Side-chain replacements in a nanobody directed at an Oceanospirillales thioredoxin domain-containing protein

Target sequence: MKKMMAAAALLLAMPLTVFGYSFSEGKNYTQLPETFQKSEKPTLTEVYSVYCDHCYKWEQKGMIQSIQNEMIKKKVDFEQAHIAFVANYGDKISKALLAAGKTGEKKAVKDTLFSALHEDKIGDWKSDDQFFATLAKAGLTREEFQKGVSSKDIQKKFKLWEAYEKAVTSTPSFVVNGKYVIKTESLESFEQFYALIDYLLVRP

Starting nanobody sequence: EVQLQASGGGLVQAGGSLRLSCAASRSISHHTLTGWYRQAPGKQRELVASIFSVDNTNYPDSVKGRFAISRDNAENTVYLQMNSLKPEDTAVYYCNTFDLNNKDFWGQGTQVTVSS

Folding the sequences together gives this model.
Amino acid sequence: MKKMMAAAALLLAMPLTVFGYSFSEGKNYTQLPETFQKSEKPTLTEVYSVYCDHCYKWEQKGMIQSIQNEMIKKKVDFEQAHIAFVANYGDKISKALLAAGKTGEKKAVKDTLFSALHEDKIGDWKSDDQFFATLAKAGLTREEFQKGVSSKDIQKKFKLWEAYEKAVTSTPSFVVNGKYVIKTESLESFEQFYALIDYLLVRP
Amino acid sequence: EVQLQASGGGLVQAGGSLRLSCAASRSISHHTLTGWYRQAPGKQRELVASIFSVDNTNYPDSVKGRFAISRDNAENTVYLQMNSLKPEDTAVYYCNTFDLNNKDFWGQGTQVTVSS
């Protein structure tokens, strides 16, 4: 009785994520190529695109905010990395989001771009002037964009986002500590999703 | 498959309160994202409250501080307490549960009308 209770207590003292679920590499998660650097701090990154219908749905349902709230509780940094796909304005959108991060307008720019593509259904922009008019509605000026894209910090982050695009197979995808990619389609519930995050956060 | 039944709508004066209920035919747990949405004529359906757990709720600025979402797992029911109602809150209100596989389950709407 005490030996079984001690074993059960040890299993209960581990995060529920390790005991309640069996996760395996290849099935539930993969590793990014070794060219990616593991994050120094616990980090969850959503890899998404404003062109992606499922990404838009997760935003509209408040799921991304719910994830951010859980990461705050866990003291895990939450980041969003935009990928361009094959769209003509995909790269400029990524650069706009990075520039908006420096000006504090990232959420407004993201929401405006999602709305243009999924609510107004513009298809894509017809010209740079039309694109920058959209950004201006979100409070990001063309001057702020140009200043941002000339920044070495933003250029480095843009290259990282391009690398994510080559490494993930679907969006939205979630990367733990800059190393592990969650295969969301292998999971049955948000409980299992958070359990896998906890499991991956402590993996070497 | 879950069925959702929304109720509690009605006519109320500006400044008043209503409590909406969403009863589920099966267990609703904190492992799904549950929310209330509203749709005014000619407008898109918009989220007004979501709950994952008692300490993980979200509201748009238009209702924050006035609306409160809660869940009673024992009764498989989600509530929306609406206070300080304004005419612009007039809409059909829907409840929804959303799972990891992008599946939605919607309740029938309940009309809320706020007169000035």

The site on this thioredoxin domain-containing protein combines a helical stretch, running from His54 to Lys73, with the segment from Thr184 to Tyr194. The nanobody reaches it with all three CDR loops and some framework residues. Numbering is sequential along each chain rather than by an antibody scheme. All structures and binding effects described here are computed, and none is measured. Each variant is compared with the baseline, the best design up to that point.

Serine in place of the nanobody's His31, in CDR1, is evaluated for its effect on binding, and the prediction is favorable. Histidine packs against target Glu191, whereas the serine forms a backbone-to-backbone hydrogen bond with target Phe190, perhaps because a small side chain lets the loop settle closer. Nanobody Asp55 also trades a backbone hydrogen bond to target Lys73 for packing and lies near the like-charged Glu70. This variant becomes the baseline.

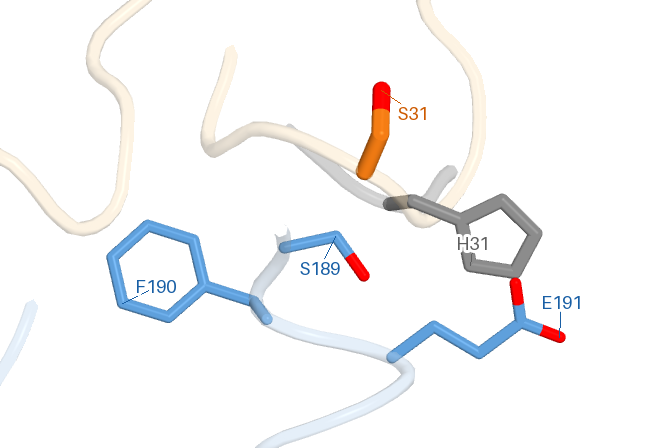
Serine in place of His31 near Phe190 and Glu191, with the old side chain gray, the new one orange and target residues blue. Dashes in these pictures mark polar contacts in a single prediction; a bond that most other predictions lack is treated as absent in the text.

With arginine in place of Leu100, in CDR3, predicted recognition of the target is far poorer than in the baseline. Leucine lies against target Trp58, Leu187, Ser189, Phe190 and Phe193. Arginine hydrogen-bonds to the backbone of Leu187 and Glu188 but leaves Trp58 and Phe193, suggesting that polar bonds cannot repay lost hydrophobic packing here.

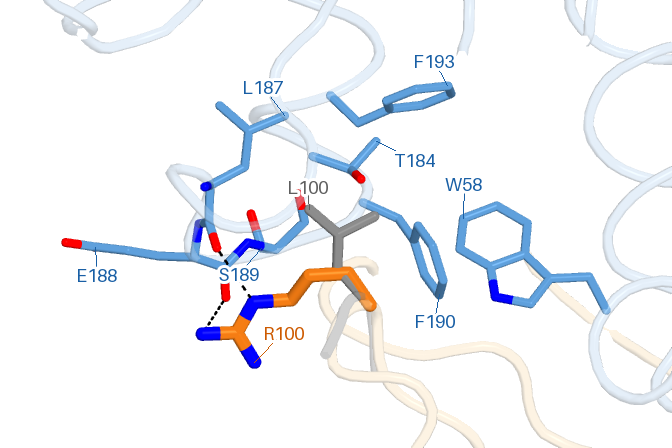
Arginine in place of Leu100, with target Trp58, Leu187, Glu188 and Phe193.

Bearing leucine in place of Phe52, in CDR2, the nanobody is expected to bind less strongly. The phenyl ring touches target Glu70, Phe190 and Tyr194, but leucine reaches only Tyr194. The backbone bonds from CDR1 His30 and Ser31 to target Glu191 and Phe190 also disappear, so the ring may help seat the neighboring loop.

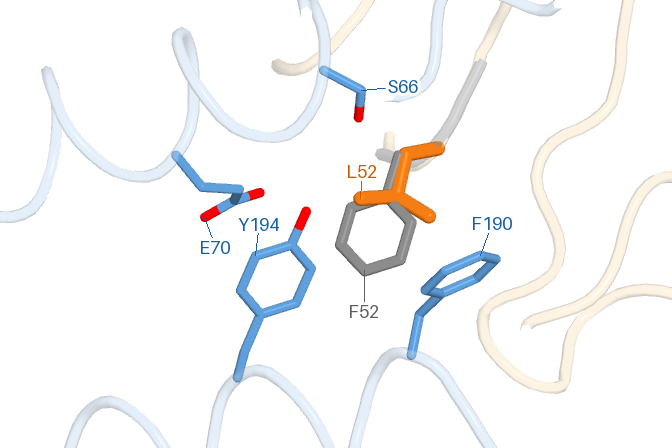
Leucine in place of Phe52, with target Glu70, Phe190 and Tyr194.

Introducing leucine in place of Asp104, in CDR3, greatly loosens the modelled grip on the target. Aspartate forms salt bridges with target Lys57 and Lys61, which an uncharged side chain cannot do. The variant yields no reliable bound arrangement, so its contacts cannot be described.

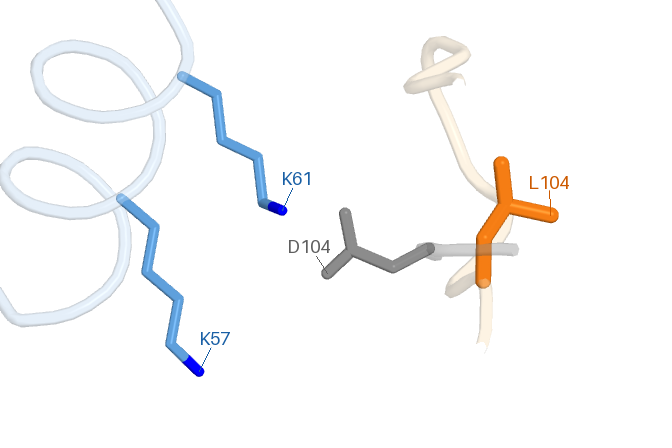
Leucine in place of Asp104, with target Lys57 and Lys61.

For alanine in place of Ser53, in CDR2, the computed effect on binding is unfavorable. Serine only grazes target Glu70 and Lys73, and alanine makes no persistent contact. Elsewhere, nanobody His30 loses its backbone bond, Asp55 its packing on Lys73, and Leu100 its contact with Phe193. The hydroxyl may support the loop's shape, although the contacts do not establish this.

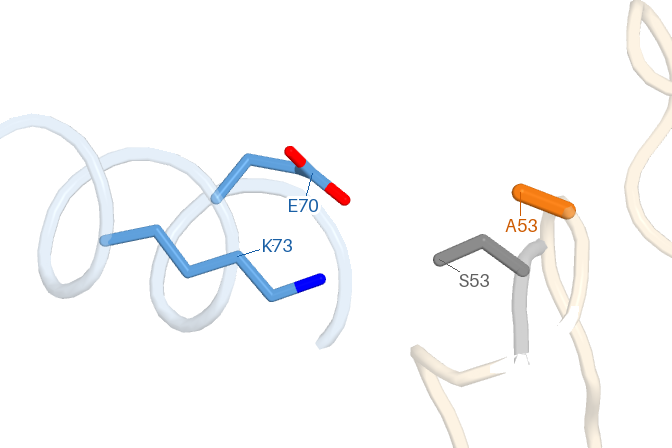
Alanine in place of Ser53, with target Glu70 and Lys73.

In the variant with aspartate in place of Ser31, predicted recognition roughly equals that of the baseline. Aspartate packs on target Ser189 but brings its charge close to Glu191, and both CDR1 backbone bonds are lost. These changes look costly, and the contacts do not explain why they are tolerated. Ser31 stays.

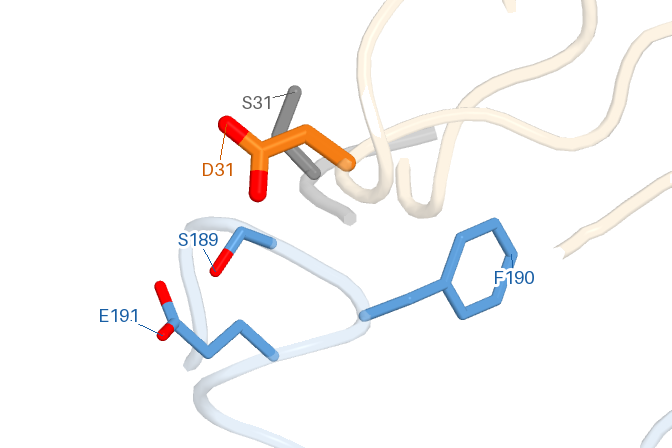
Aspartate in place of Ser31, with target Ser189, Phe190 and Glu191.

Carrying isoleucine in place of Leu33, in CDR1, the nanobody binds with essentially unchanged strength in the model. Both isomers pack on target Met63, which apparently accepts either branching pattern. Nanobody Phe52 loses contact with target Glu70 at no evident cost, and Leu33 is retained.

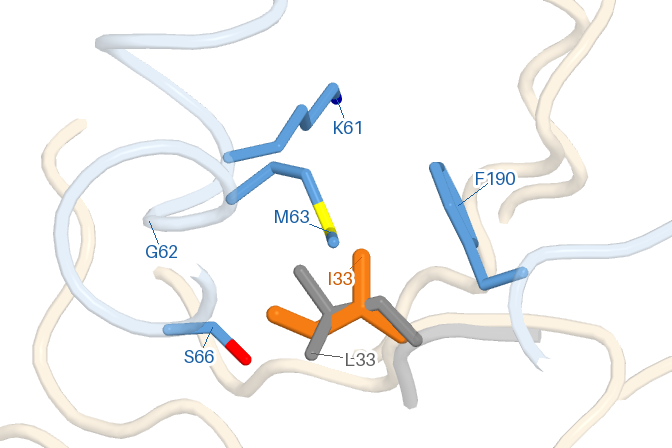
Isoleucine in place of Leu33, with target Lys61, Met63 and Phe190.

Placing asparagine in CDR1 instead of Thr32 leaves the predicted grip about the same. Each of these small polar residues merely brushes target Phe190, so there seems little to gain or lose. The baseline keeps threonine.

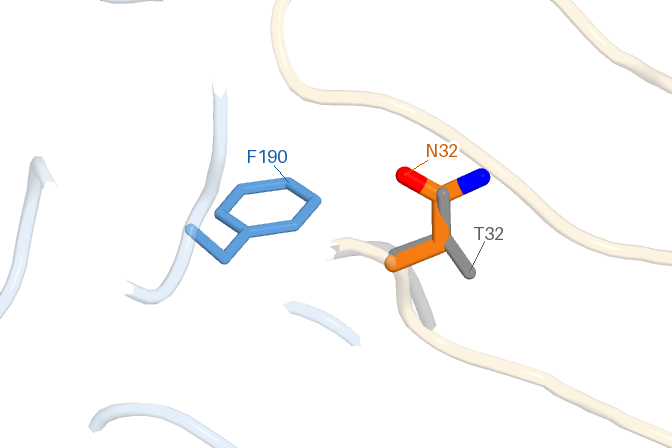
Asparagine in place of Thr32, with target Phe190.

Tryptophan in place of Leu100 is predicted to be neutral for binding. The large ring keeps leucine's partners, adds target Thr184 and Glu188, and hydrogen-bonds to the backbone of Thr184 and Leu187. However, both CDR1 backbone bonds vanish, as does the packing of framework Tyr37 on target Lys61. Its bulk may improve the local fit while displacing the rest of the nanobody, and it is not adopted.

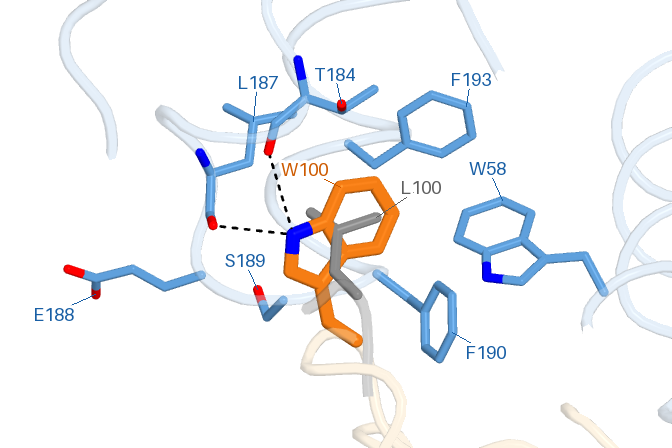
Tryptophan in place of Leu100, with target Trp58, Thr184, Leu187 and Phe193.

With arginine in place of Phe52, modelled recognition falls far below that of the baseline. Arginine forms a salt bridge with target Glu70 and still touches Tyr194, while nanobody Thr57 gains a backbone hydrogen bond to target Asn69. As with leucine, though, the Phe190 packing and both CDR1 backbone bonds are lost. Aromatic packing appears to be worth more here than charge pairing.

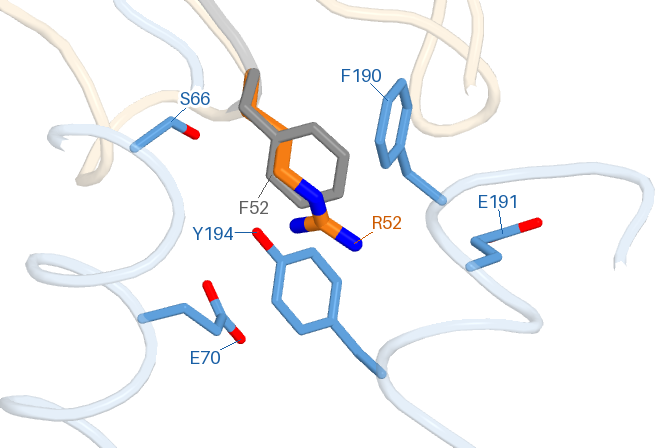
Arginine in place of Phe52, with target Glu70, Phe190 and Tyr194.

Bearing tyrosine in place of Asp104, the nanobody is predicted to bind much less strongly. The salt bridges to target Lys57 and Lys61 give way to no lasting contact, and the CDR1 backbone bonds go too. A hydroxyl-bearing ring seems no better than leucine at standing in for a negative charge.

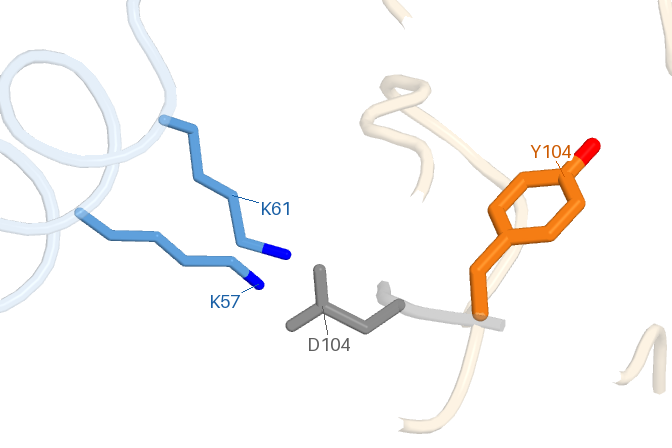
Tyrosine in place of Asp104, with target Lys57 and Lys61.

Introducing isoleucine in place of Leu100 improves the computed grip on the target. Isoleucine keeps all of leucine's partners, including target Trp58 and Phe193, and adds Thr184 and Glu188. It thus matches tryptophan's reach without the losses elsewhere, probably because its compact, beta-branched shape suits the hydrophobic patch. This variant, carrying Ser31 and Ile100, becomes the baseline.

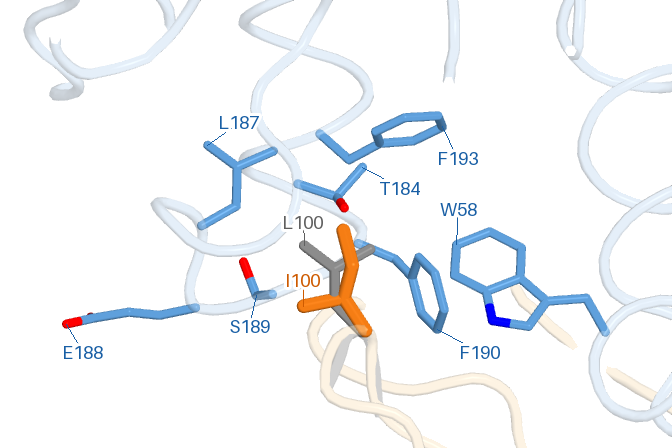
Isoleucine in place of Leu100, with target Trp58, Thr184, Glu188 and Phe193.

For glutamate in place of Asp104, the predicted effect on binding is neutral. The longer acid preserves the salt bridges to target Lys57 and Lys61 and adds packing on Lys57. Set beside leucine and tyrosine, this suggests that charge matters more than exact length. Asp104 remains.

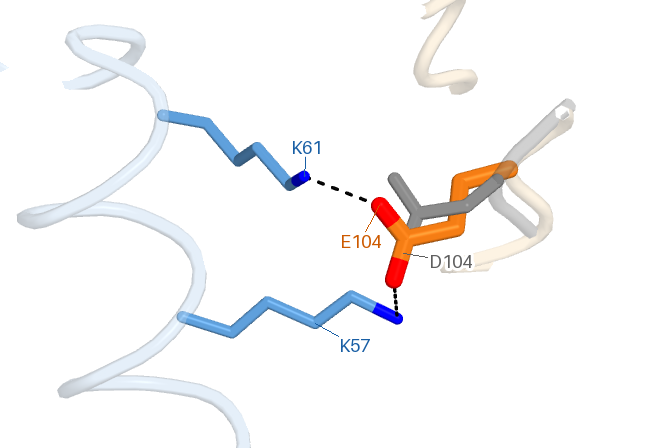
Glutamate in place of Asp104, with target Lys57 and Lys61.

In the variant with valine in place of Ser53, expected recognition is poorer than in the baseline. Valine makes only glancing contact with target Glu70 and none with Lys73, and nanobody Ile100 slips away from target Thr184. Like alanine, it removes a hydroxyl beside charged residues, but such faint contacts leave the cause uncertain.

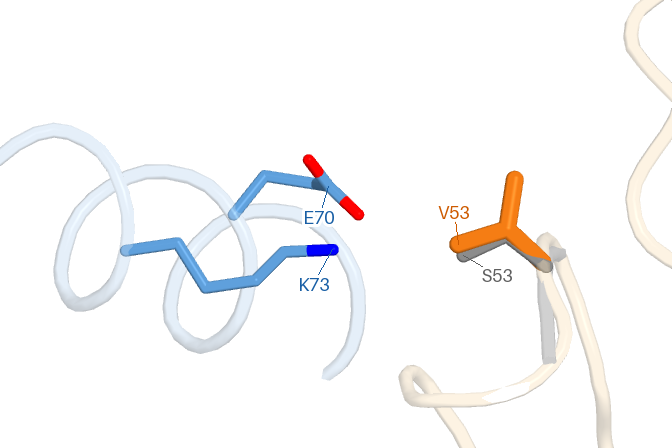
Valine in place of Ser53, with target Glu70 and Lys73.

Carrying glutamate in place of Asp55, in CDR2, the nanobody is predicted to bind about as strongly as before. Both acids form a salt bridge with target Lys73. Glutamate avoids the like-charge approach to Glu70 but gives up packing on Lys73, and the two effects may cancel. Asp55 is kept.

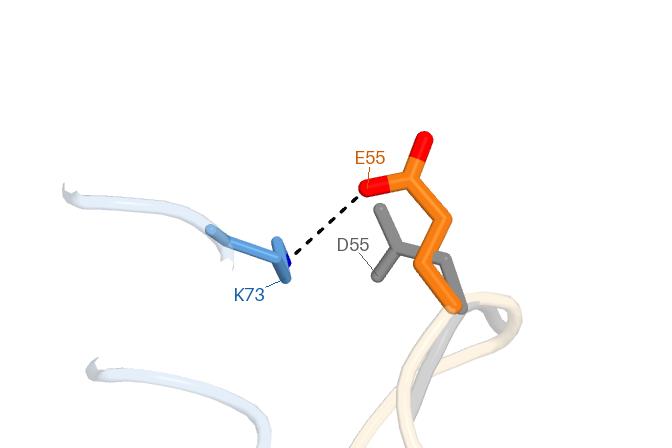
Glutamate in place of Asp55, with target Lys73.

Introducing lysine in place of Ile100 greatly weakens the modelled grip. Lysine hydrogen-bonds to the backbone of target Leu187 but abandons Trp58, Thr184 and Phe193. Nanobody Asn102 gains packing on target Lys57, while Leu33 and Phe98 lose theirs on Lys61 and Met63, respectively. As with arginine, a charged tip seems ill suited to this hydrophobic patch.

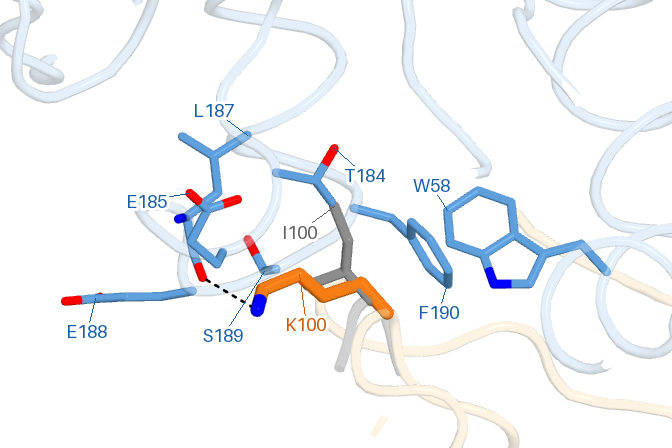
Lysine in place of Ile100, with target Trp58, Thr184, Leu187 and Phe190.

The best design overall carries serine in place of His31 and isoleucine in place of Leu100. It is predicted to bind better than the starting nanobody, and its interface is modelled with confidence.

Final nanobody sequence: EVQLQASGGGLVQAGGSLRLSCAASRSISHSTLTGWYRQAPGKQRELVASIFSVDNTNYPDSVKGRFAISRDNAENTVYLQMNSLKPEDTAVYYCNTFDINNKDFWGQGTQVTVSS

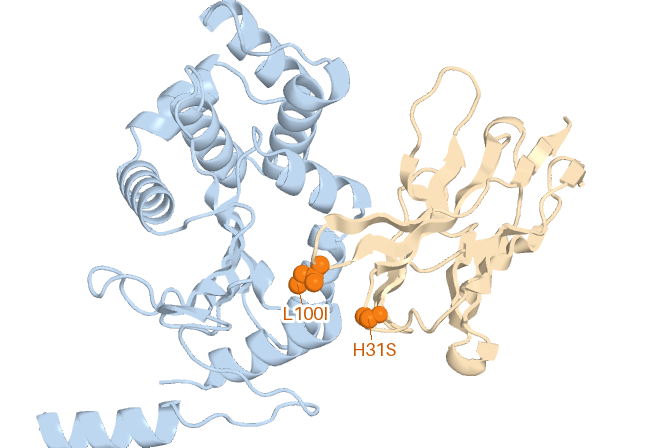
The final complex, with the target pale blue, the nanobody pale orange and the side chains of Ser31 and Ile100 as orange spheres.

Against this target, the predictions favor a compact hydrophobic residue at nanobody position 100, best of all isoleucine, covering target Trp58, Leu187, Phe190 and Phe193. They favor phenylalanine at 52 against Phe190 and Tyr194, and either acid at 104 between Lys57 and Lys61. Serine is preferred to histidine at 31, where aspartate does about as well, and to alanine or valine at 53. Positions 32, 33 and 55 tolerate the conservative replacements tried. Nanobody Phe98 packs centrally, and Asn56, Asn58, Asn96 and Asn102 supply hydrogen bonds, but their importance is untested. The changes to avoid are a positive charge at 100, leucine or arginine at 52, and loss of the negative charge at 104, even where the replacement brings a new hydrogen bond or salt bridge.